# Side-chain swaps in an antibody Fv against ribonuclease P protein

The target was the protein component of ribonuclease P from Prevotellaceae, part of the enzyme that processes precursor tRNA.

Target sequence: MERTVHRLTFPKRERMVSQRQIDELFGGGHSSSLAAYPLRAVFLKKERQQGDSPVQLLISVPKKRFHHAVDRNRVKRQIREGWRSHQQVLREALPSDQQLLVALVWLSDQHLLTNEVENRVVSLIQRISEKL

Starting Fv: VH: EVQLVESGPGLVQPSQSLSITCTVSGFDLDILGIHWVRQSPGKGLEWLGVIDFVGKTYYNAAFISRLSITKDNSKSQVFFKMNSLQPNDTAVYYCDREDVVTGGLYYWGQGTLVTVSA VL: DVLMTQSPLSLPVSLGDQASISCRSSQTLLDDDDDNYLEWYLQKPGQSPKLLIYKASNRFYGVPDRFSGSGSGTDFTLKISRVEAEDLGVYYCFQSLGDRYTFGGGTKLEIK

In silico complex, binder last:
């Protein structure tokens, strides 16, 4: 069953959609980065504003890595499953007055098995939590 | 904050090569790609090419035989080289960072004017 | 290569008028993700170009709602509902489908 990446298993409140937040994450100079090839995490801990979700995620599977949407959506689904099942570790490590912005960026033009992608997401989540 | 600064020679003689350095700050080159665009009075804006975050390049077909884009992630620099310049290559040359979400060219350098003498 | 044709080349208007700029591509810009990879930029005198519209119809952050983009496939339109003095400049459409990108030739908006 295929559905759009924005609607299926990833609640809207956990998606990073604010251009202000995205600019802060990639352009503010205060973000940290970790790699578990073919994923790279960029993340930023900041003060939480009223109404913000404690953790927000952007998943980027660039069009230049996969020309066809079905391939990009397959990778996004794999990443979301690993994230969804393990992101609680980040919520528990994060102080209640803080927000965590995370981007997961796919670096390869090759597919991996679902368990391989999930293992990288889990590894990144654990390593991020240790830096919170 | 994100900044892109182009540094080039200003004046180039016909048939010589052009080299421009784009120095970036506020983001990592191993995460985001850098595009090159020029603007001339006769032709307006022309997209020239891109080097993506893993170092793969794509060029405008009209320039592919004489254009080379490379980078050094550790120096936060992207290098633009174009061979065999002629007077109609006189233009302002920009380096640009793509936006992660929109895919558009959101961050532009100030541009550097390159004049090819007649 | 994808050719991008804009019309008109020059568009004189009075303040408060609606303006409409057309862009046509030689190939469809609609991808299999149902998005059109067409952007609009404005370059004001003495400035670098600025993104107005992405994916044919989405206003970029901070762009006034008097700007709207429409169209799909090969035919696209940018409309300005009430032209203001700050809208003066050259408008470019831009295709970003695939690996190689193309600007249109530009439309100069001139205010009388």
């Amino acid at each position: 069953m295929e559905r759009t990446v924005h609607r299926l298993t990833f609640p809207k409140r956990e998606r990073m959609v604010s251009q202000r937040q995205i600019d802060e994450l990639f352009g503010g100079g205060h973000s940290s980065s970790l790699a578990a090839y073919p994923l790279r995490a960029v993340f930023l801990k900041k003060e939480r504003q009223q109404g913000d979700s404690p953790v927000q995620l952007l998943i980027s599977v660039p069009k230049k890595r996969f020309h066809h949407a079905v391939d990009r959506n397959r990778v996004k689904r794999q990443i979301r499953e690993g994230w969804r099942s393990h992101q609680q570790v980040l919520r528990e490590a994060l102080p209640s007055d803080q927000q965590l912005l995370v981007a997961l960026v796919w670096l390869s033009d090759q597919h991996l098995l679902t368990n391989e992608v999930e293992n990288r997401v889990v590894s990144l989540i654990q390593r991020i939590s240790e830096k919170l | 904050e994100v900044q892109l600064v182009e540094s080039g020679p200003g004046l180039v003689q016909p048939s010589q090569s052009l080299s421009i350095t784009c120095t970036v700050s506020g983001f990592d080159l191993d995460i985001l790609g850098i595009h090159w665009v020029r603007q001339s009075p006769g032709k307006g804006l022309e997209w020239l090419g891109v080097i993506d975050f893993v170092g793969k390049t794509y060029y405008n077909a009209a320039f592919i035989s004489r254009l080379s884009i490379t980078k050094d992630n550790s120096k936060s620099q992207v290098f633009f080289k174009m061979n065999s310049l002629q007077p109609n290559d006189t233009a302002v040359y920009y380096c640009d960072r793509e936006d992660v979400v929109t895919g558009g060219l959101y961050y532009w350098g100030q541009g550097t004017l390159v004049t090819v003498s007649a | 290569d994808v050719l991008m044709t804009q019309s008109p080349l020059s568009l004189p208007v009075s303040l408060g008028d609606q303006a409409s700029i057309s862009c046509r591509s030689s190939q469809t810009l609609l991808d299999d993700d149902d998005d059109n990879y067409l952007e609009w930029y404005l370059q004001k005198p003495g400035q670098s170009p600025k993104l107005l519209i992405y994916k044919a119809s989405n206003r970029f952050y901070g762009v006034p709602d008097r700007f709207s983009g429409s169209g799909s496939g090969t035919d696209f339109t940018l409309k300005i509902s009430r032209v203001e003095a700050e809208d003066l400049g050259v408008y470019y459409c831009f295709q970003s489908l695939g690996d190689r990108y193309t600007f249109g030739g530009g439309t100069k908006l001139e205010i009388k």

The site combined a helix running through Gln19, Asp23 and Phe26, strands carrying Arg40 and Val105, and a basic stretch from Lys63 to Arg72. Binder residues are marked heavy or light, and all others belong to the target. Numbering is sequential along each chain. All structures and outcomes were computed rather than measured, so every statement about binding is a prediction.

## The light-chain loops and CDR-H3

Trial 1 made light Y61D in CDR-L2, where the tyrosine packed against Gln19 and hydrogen-bonded to Arg20. The predicted interface was about as good as that of the starting design, which was kept. The aspartate only grazed both residues, while new heavy-chain contacts appeared at Phe26 and Gly29. The ring seemed dispensable, or its loss was offset.

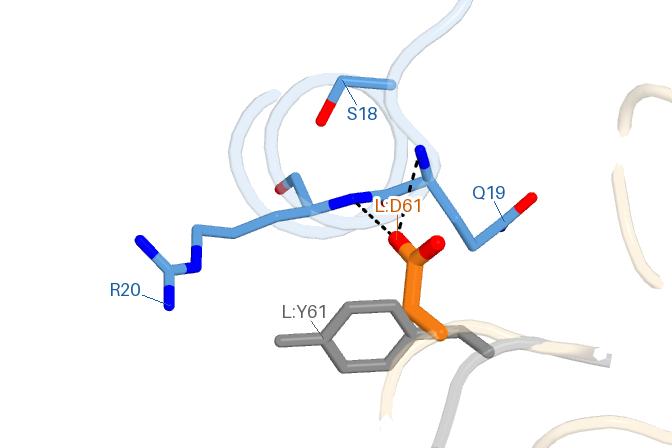
Light Y61D near target Gln19 and Arg20, with the old side chain gray, the new one orange and target residues blue. Only one of the repeated predictions is pictured each time, with dashes for its possible hydrogen bonds; the text follows the consensus of the predictions, so the two can differ.

Trial 2 combined heavy I31F, heavy V100L and light D32V. Both heavy residues had rested on Phe26, the isoleucine also on Arg40, and the aspartate had hydrogen-bonded to His68 and the Ala69 backbone. The complex was predicted to be far less stable. No reliable pose emerged. Crowding at Phe26 and lost hydrogen bonds were both plausible causes.

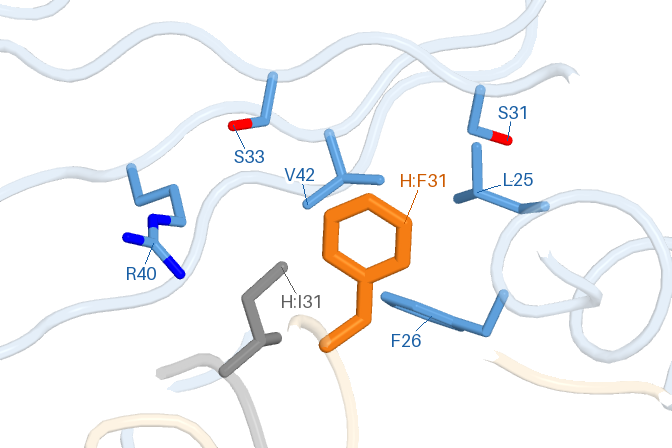
Heavy I31F with target Phe26, Arg40 and Val42.

Trial 3 combined heavy V100Y, light D33V and light Y61L, replacing a contact with Phe26, a salt bridge to Arg72 and the contacts with Gln19 and Arg20, respectively. With these swaps, the modelled interaction weakened greatly. The binder could not be placed with confidence, and no single swap could be blamed.

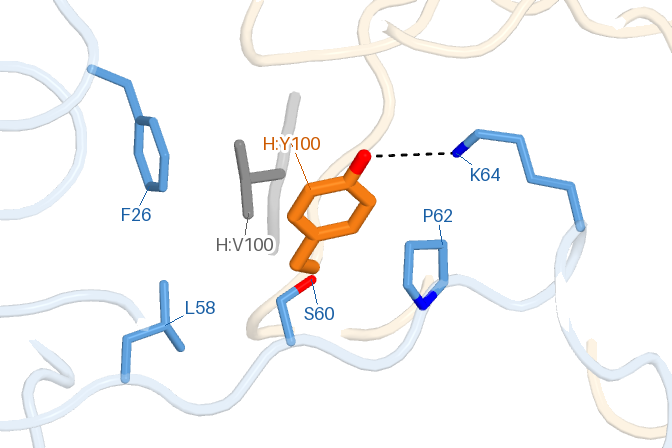
Heavy V100Y with target Phe26, Leu58 and Pro62.

Trial 4 tested light D32M alone, at the CDR-L1 aspartate bonded to His68 and Ala69. The prediction was a step back from the best design so far. The pose was uncertain, but methionine is a poor hydrogen-bond partner and probably could not replace the carboxylate.

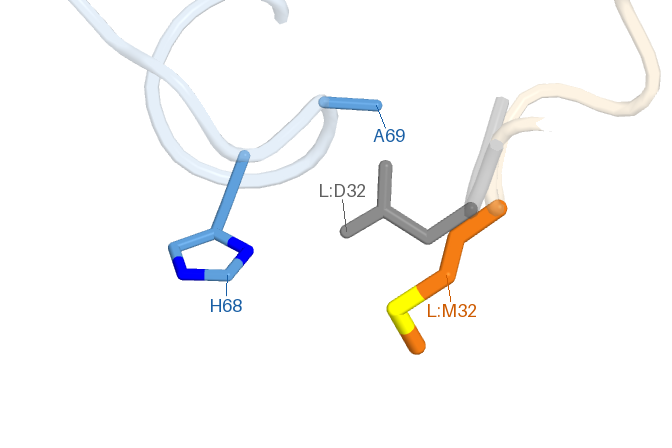
Light D32M, laid onto the earlier design's pose, beside target His68 and Ala69.

Trial 5 made heavy Y106G in CDR-H3, removing a ring that only brushed Asp23. The variant showed a large loss of predicted affinity. It had no dependable pose, and so slight a contact did not explain the loss. The tyrosine may have supported the loop's shape, which flexible glycine would do poorly.

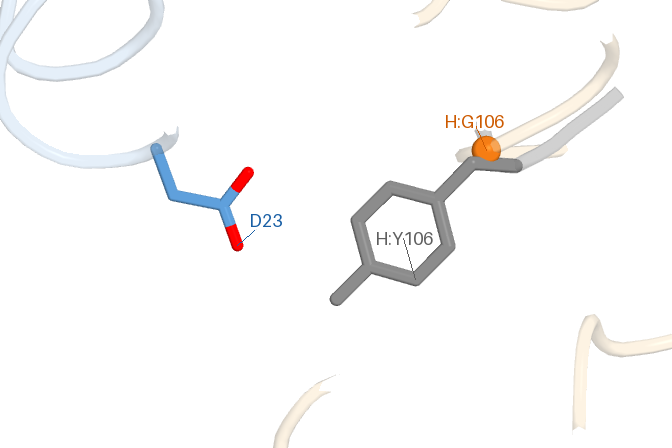
Heavy Y106G near target Asp23.

Trial 6 made light D99Y in CDR-L3, where the aspartate lay at the fringe of Lys64 and His67. The computed interface was roughly equal to that of the best design so far, and the swap was not kept. The ring packed against His67 and heavy Glu98 gained a salt bridge to Lys64, evidently without net benefit.

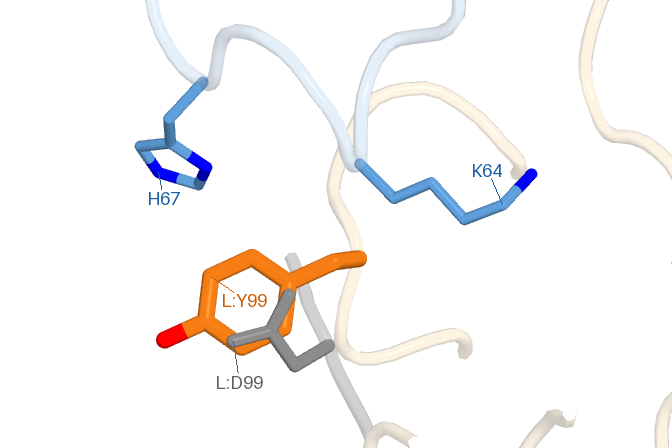
Light D99Y with target Lys64 and His67.

Trial 7 made light D31Y, replacing the CDR-L1 salt-bridge partner of Lys63. The modelled complex was much less stable. No trustworthy pose was found. A bulky, neutral ring probably suited this basic patch less well than a small anion.

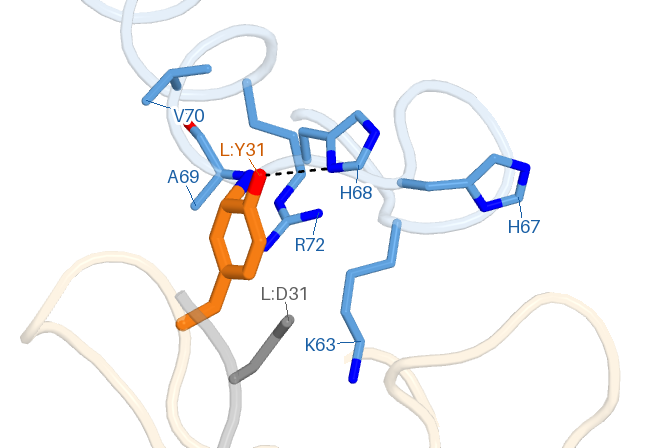
Light D31Y with target Lys63, His68 and Arg72.

## CDR-H1 and CDR-H2

Trial 8 made heavy G26S in CDR-H1, where the glycine had only glancing contact with target residues Phe26 to Gly29. The predicted interaction strengthened, and this became the best design so far. The serine packed against Gly27 and formed a backbone-to-backbone hydrogen bond with Gly29, while heavy Leu32 reached Phe26. Similar contacts had appeared in trial 1 without benefit, so the gain may have come from restraining a flexible backbone.

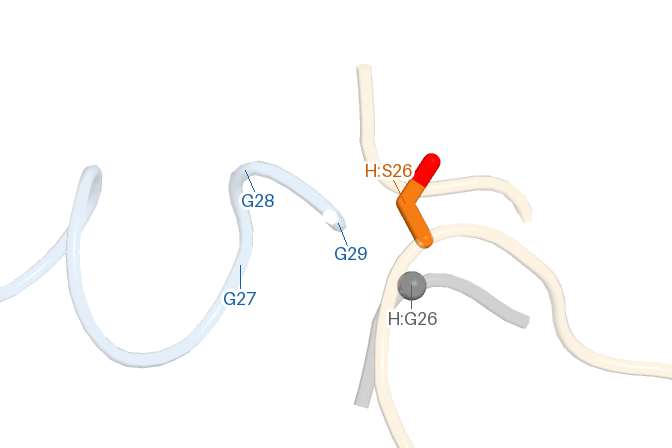
Heavy G26S beside target Gly27, Gly28 and Gly29.

Trial 9 added heavy F53M in CDR-H2, whose ring then lay against Pro62, Val105 and Leu107. The prediction was a large improvement, and the swap was carried forward with heavy G26S. Methionine retained only the Pro62 contact, but heavy Ile31 gained packing on Arg40, heavy Lys56 a salt bridge to Asp109, and heavy Val2 a backbone bond to Gly27. A flexible hydrophobic chain may have let the heavy domain settle better than the rigid ring did.

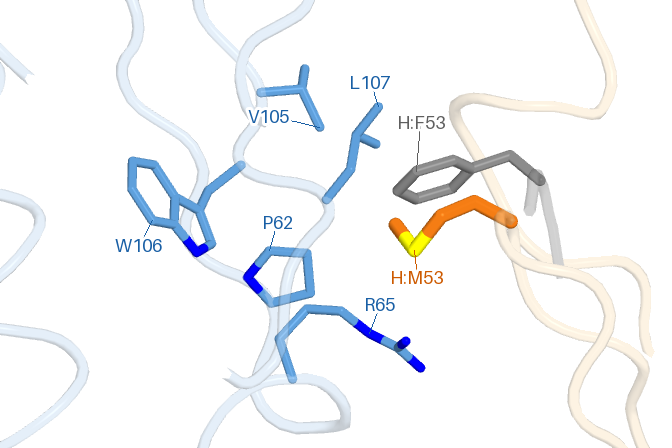
Heavy F53M with target Pro62, Val105 and Leu107.

## Around Lys63 and Lys64

Trial 10 combined light D33T, Y37W and F60L, at residues that had paired with Arg72, packed on Lys63 and packed on Gln19, respectively. Predicted affinity fell far below that of the best design so far. Threonine touched Ala69, tryptophan stayed on Lys63, and leucine scarcely reached Gln19. Light Asp31 switched from Lys63 to Arg72, and light Asp32 lost its His68 hydrogen bond. A disturbed charge network was one possible cause.

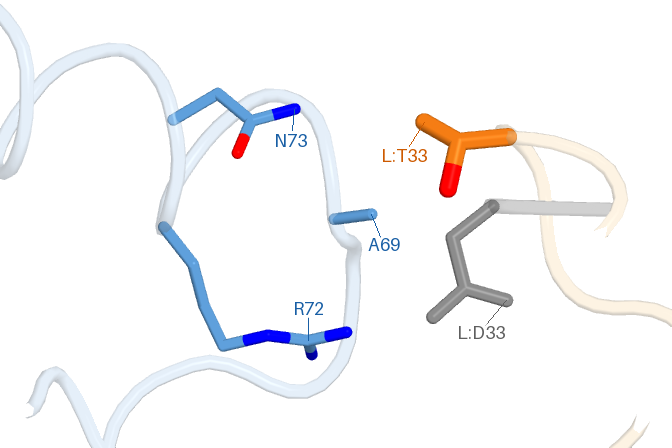
Light D33T with target Ala69, Arg72 and Asn73.

Trial 11 replaced three tyrosines through heavy Y58E, light Y37F and light Y61T. They had packed on Lys64, Lys63 and Gln19, respectively. The predicted interface was far poorer. Phenylalanine kept the Lys63 contact, but threonine hardly met Gln19, and glutamate found no steady partner despite the nearby lysine. Lost aromatic packing may have mattered, although no swap was isolated.

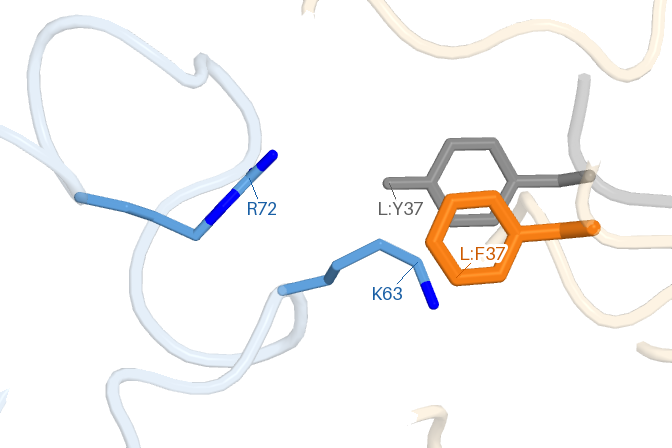
Light Y37F with target Lys63 and Arg72.

Trial 12 combined the reversions heavy S26G and M53F, at the contacts with Gly27 and Pro62, with light Y101F, whose tyrosine had hydrogen-bonded to Lys64. The complex was computed to be far less stable. Glycine again barely met the target, heavy Phe53 lay on Pro62, Arg65 and Leu107, and light Phe101 only skimmed Lys64. Undoing two earlier gains could have explained the drop without any cost from the missing hydroxyl.

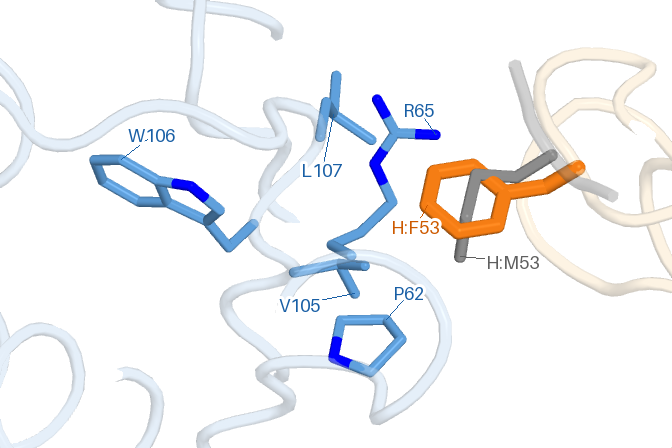
Heavy M53F with target Pro62, Arg65 and Leu107.

## Polar positions in the heavy-chain loops

Trial 13 made heavy D99T in CDR-H3, where the aspartate hydrogen-bonded to Gln19 but sat near the like-charged Asp23. The modelled interaction persisted about unaltered, and the swap was not adopted. Threonine made no lasting contact, and heavy Tyr106 and Tyr107 lost hydrogen bonds to Asp23. Relief of repulsion may have balanced the lost bonds.

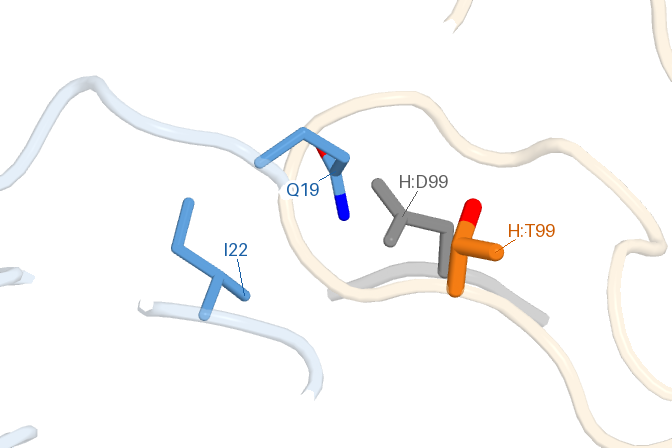
Heavy D99T near target Gln19 and Ile22.

Trial 14 made heavy D52Y in CDR-H2, replacing the aspartate that formed a salt bridge with Arg65. The prediction was a large regression. The model gave no credible pose. Loss of the charge pair, added bulk, or both were probably responsible.

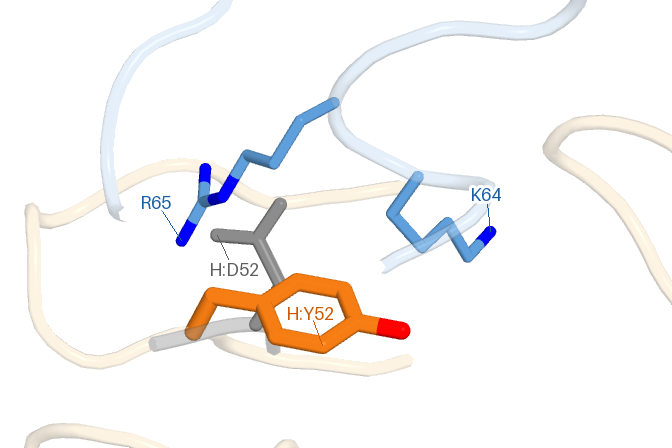
Heavy D52Y with target Lys64 and Arg65.

Trial 15 made heavy S26L, at the serine resting against Gly27. Predicted affinity was essentially unchanged, and serine was retained. Leucine packed on Gly29 instead. That two such different residues served equally suggested that replacing glycine mattered more than serine's hydroxyl.

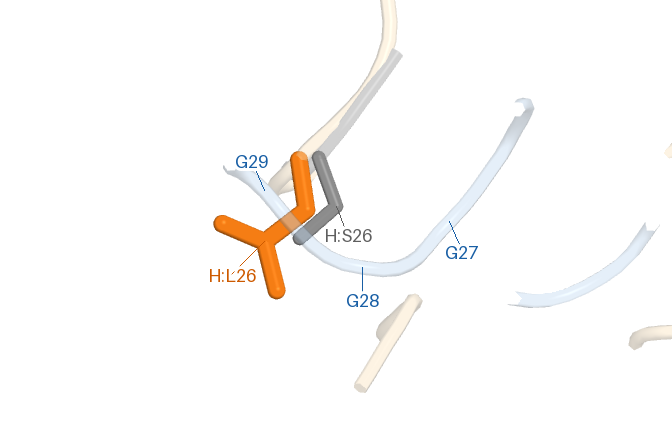
Heavy S26L beside target Gly27, Gly28 and Gly29.

Trial 16 combined heavy D30R, heavy D99Y and light Y101G. The old residues had formed a salt bridge with Arg40, a hydrogen bond to Gln19 near Asp23, and a hydrogen bond to Lys64, respectively. The predicted interface was better than that of the best design so far, and all three swaps were kept. The arginine packed against Arg40 despite their like charges, the tyrosine just touched Gln19, and the glycine had no steady contact. Elsewhere, heavy Leu32 regained Phe26 and heavy Met53 reached Val105. Arginines can stack, and an acid near Asp23 was removed, but the contacts did not clearly explain the gain and no swap could be credited alone.

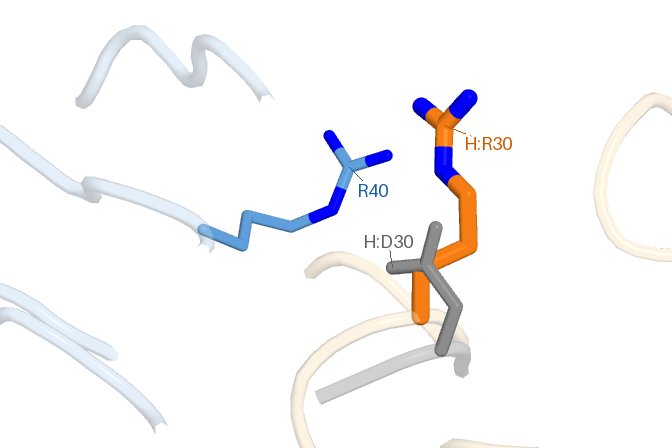
Heavy D30R beside target Arg40.

## The overall best design

The best design came from trial 16 and carried heavy G26S, D30R, F53M and D99Y with light Y101G. It was predicted to bind far better than the starting Fv, with a confidently modelled interface.

Final Fv: VH: EVQLVESGPGLVQPSQSLSITCTVSSFDLRILGIHWVRQSPGKGLEWLGVIDMVGKTYYNAAFISRLSITKDNSKSQVFFKMNSLQPNDTAVYYCDREYVVTGGLYYWGQGTLVTVSA VL: DVLMTQSPLSLPVSLGDQASISCRSSQTLLDDDDDNYLEWYLQKPGQSPKLLIYKASNRFYGVPDRFSGSGSGTDFTLKISRVEAEDLGVYYCFQSLGDRGTFGGGTKLEIK

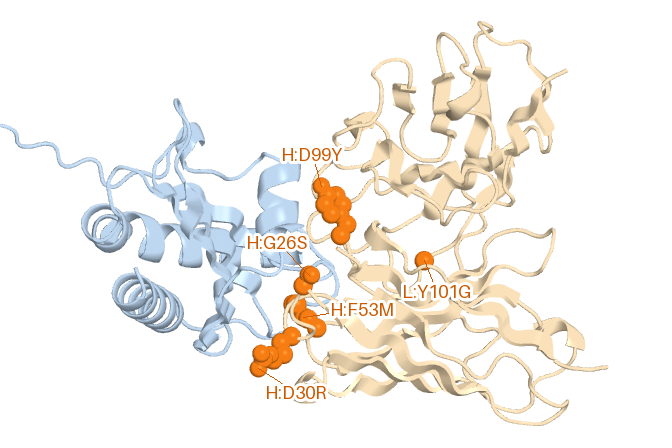
The whole final complex, with the target pale blue, the binder pale orange and side chains that differ from the start as orange spheres.

## What the target wants from a binder

The predictions favored small acidic side chains facing the basic stretch. In the final model, heavy Asp52 paired with Arg65, and light Asp31, Asp32 and Asp33 converged on Arg72. Every variant that replaced one of these with a neutral residue fared worse, although light Asp33 was never tested alone. Charge matching was not universal, since the salt bridge to Arg40 could be given up in the best design.

At the hydrophobic patch of Pro62, Val105 and Leu107, the predictions favored methionine over phenylalanine at heavy 53. Heavy 26 did better with serine or leucine than with glycine. Heavy Ile31, Leu32 and Val100 covered Phe26, while heavy Tyr58 and light Tyr37 packed on Lys64 and Lys63. Enlarging heavy 31 or 100, or altering those tyrosines, fared badly, but only in combined swaps. Heavy 99, light 61 and light 99 each tolerated a change of chemistry.

The changes most clearly disfavored by the predictions were bulky neutral residues in place of heavy Asp52, light Asp31 or light Asp32, and glycine in place of heavy Tyr106.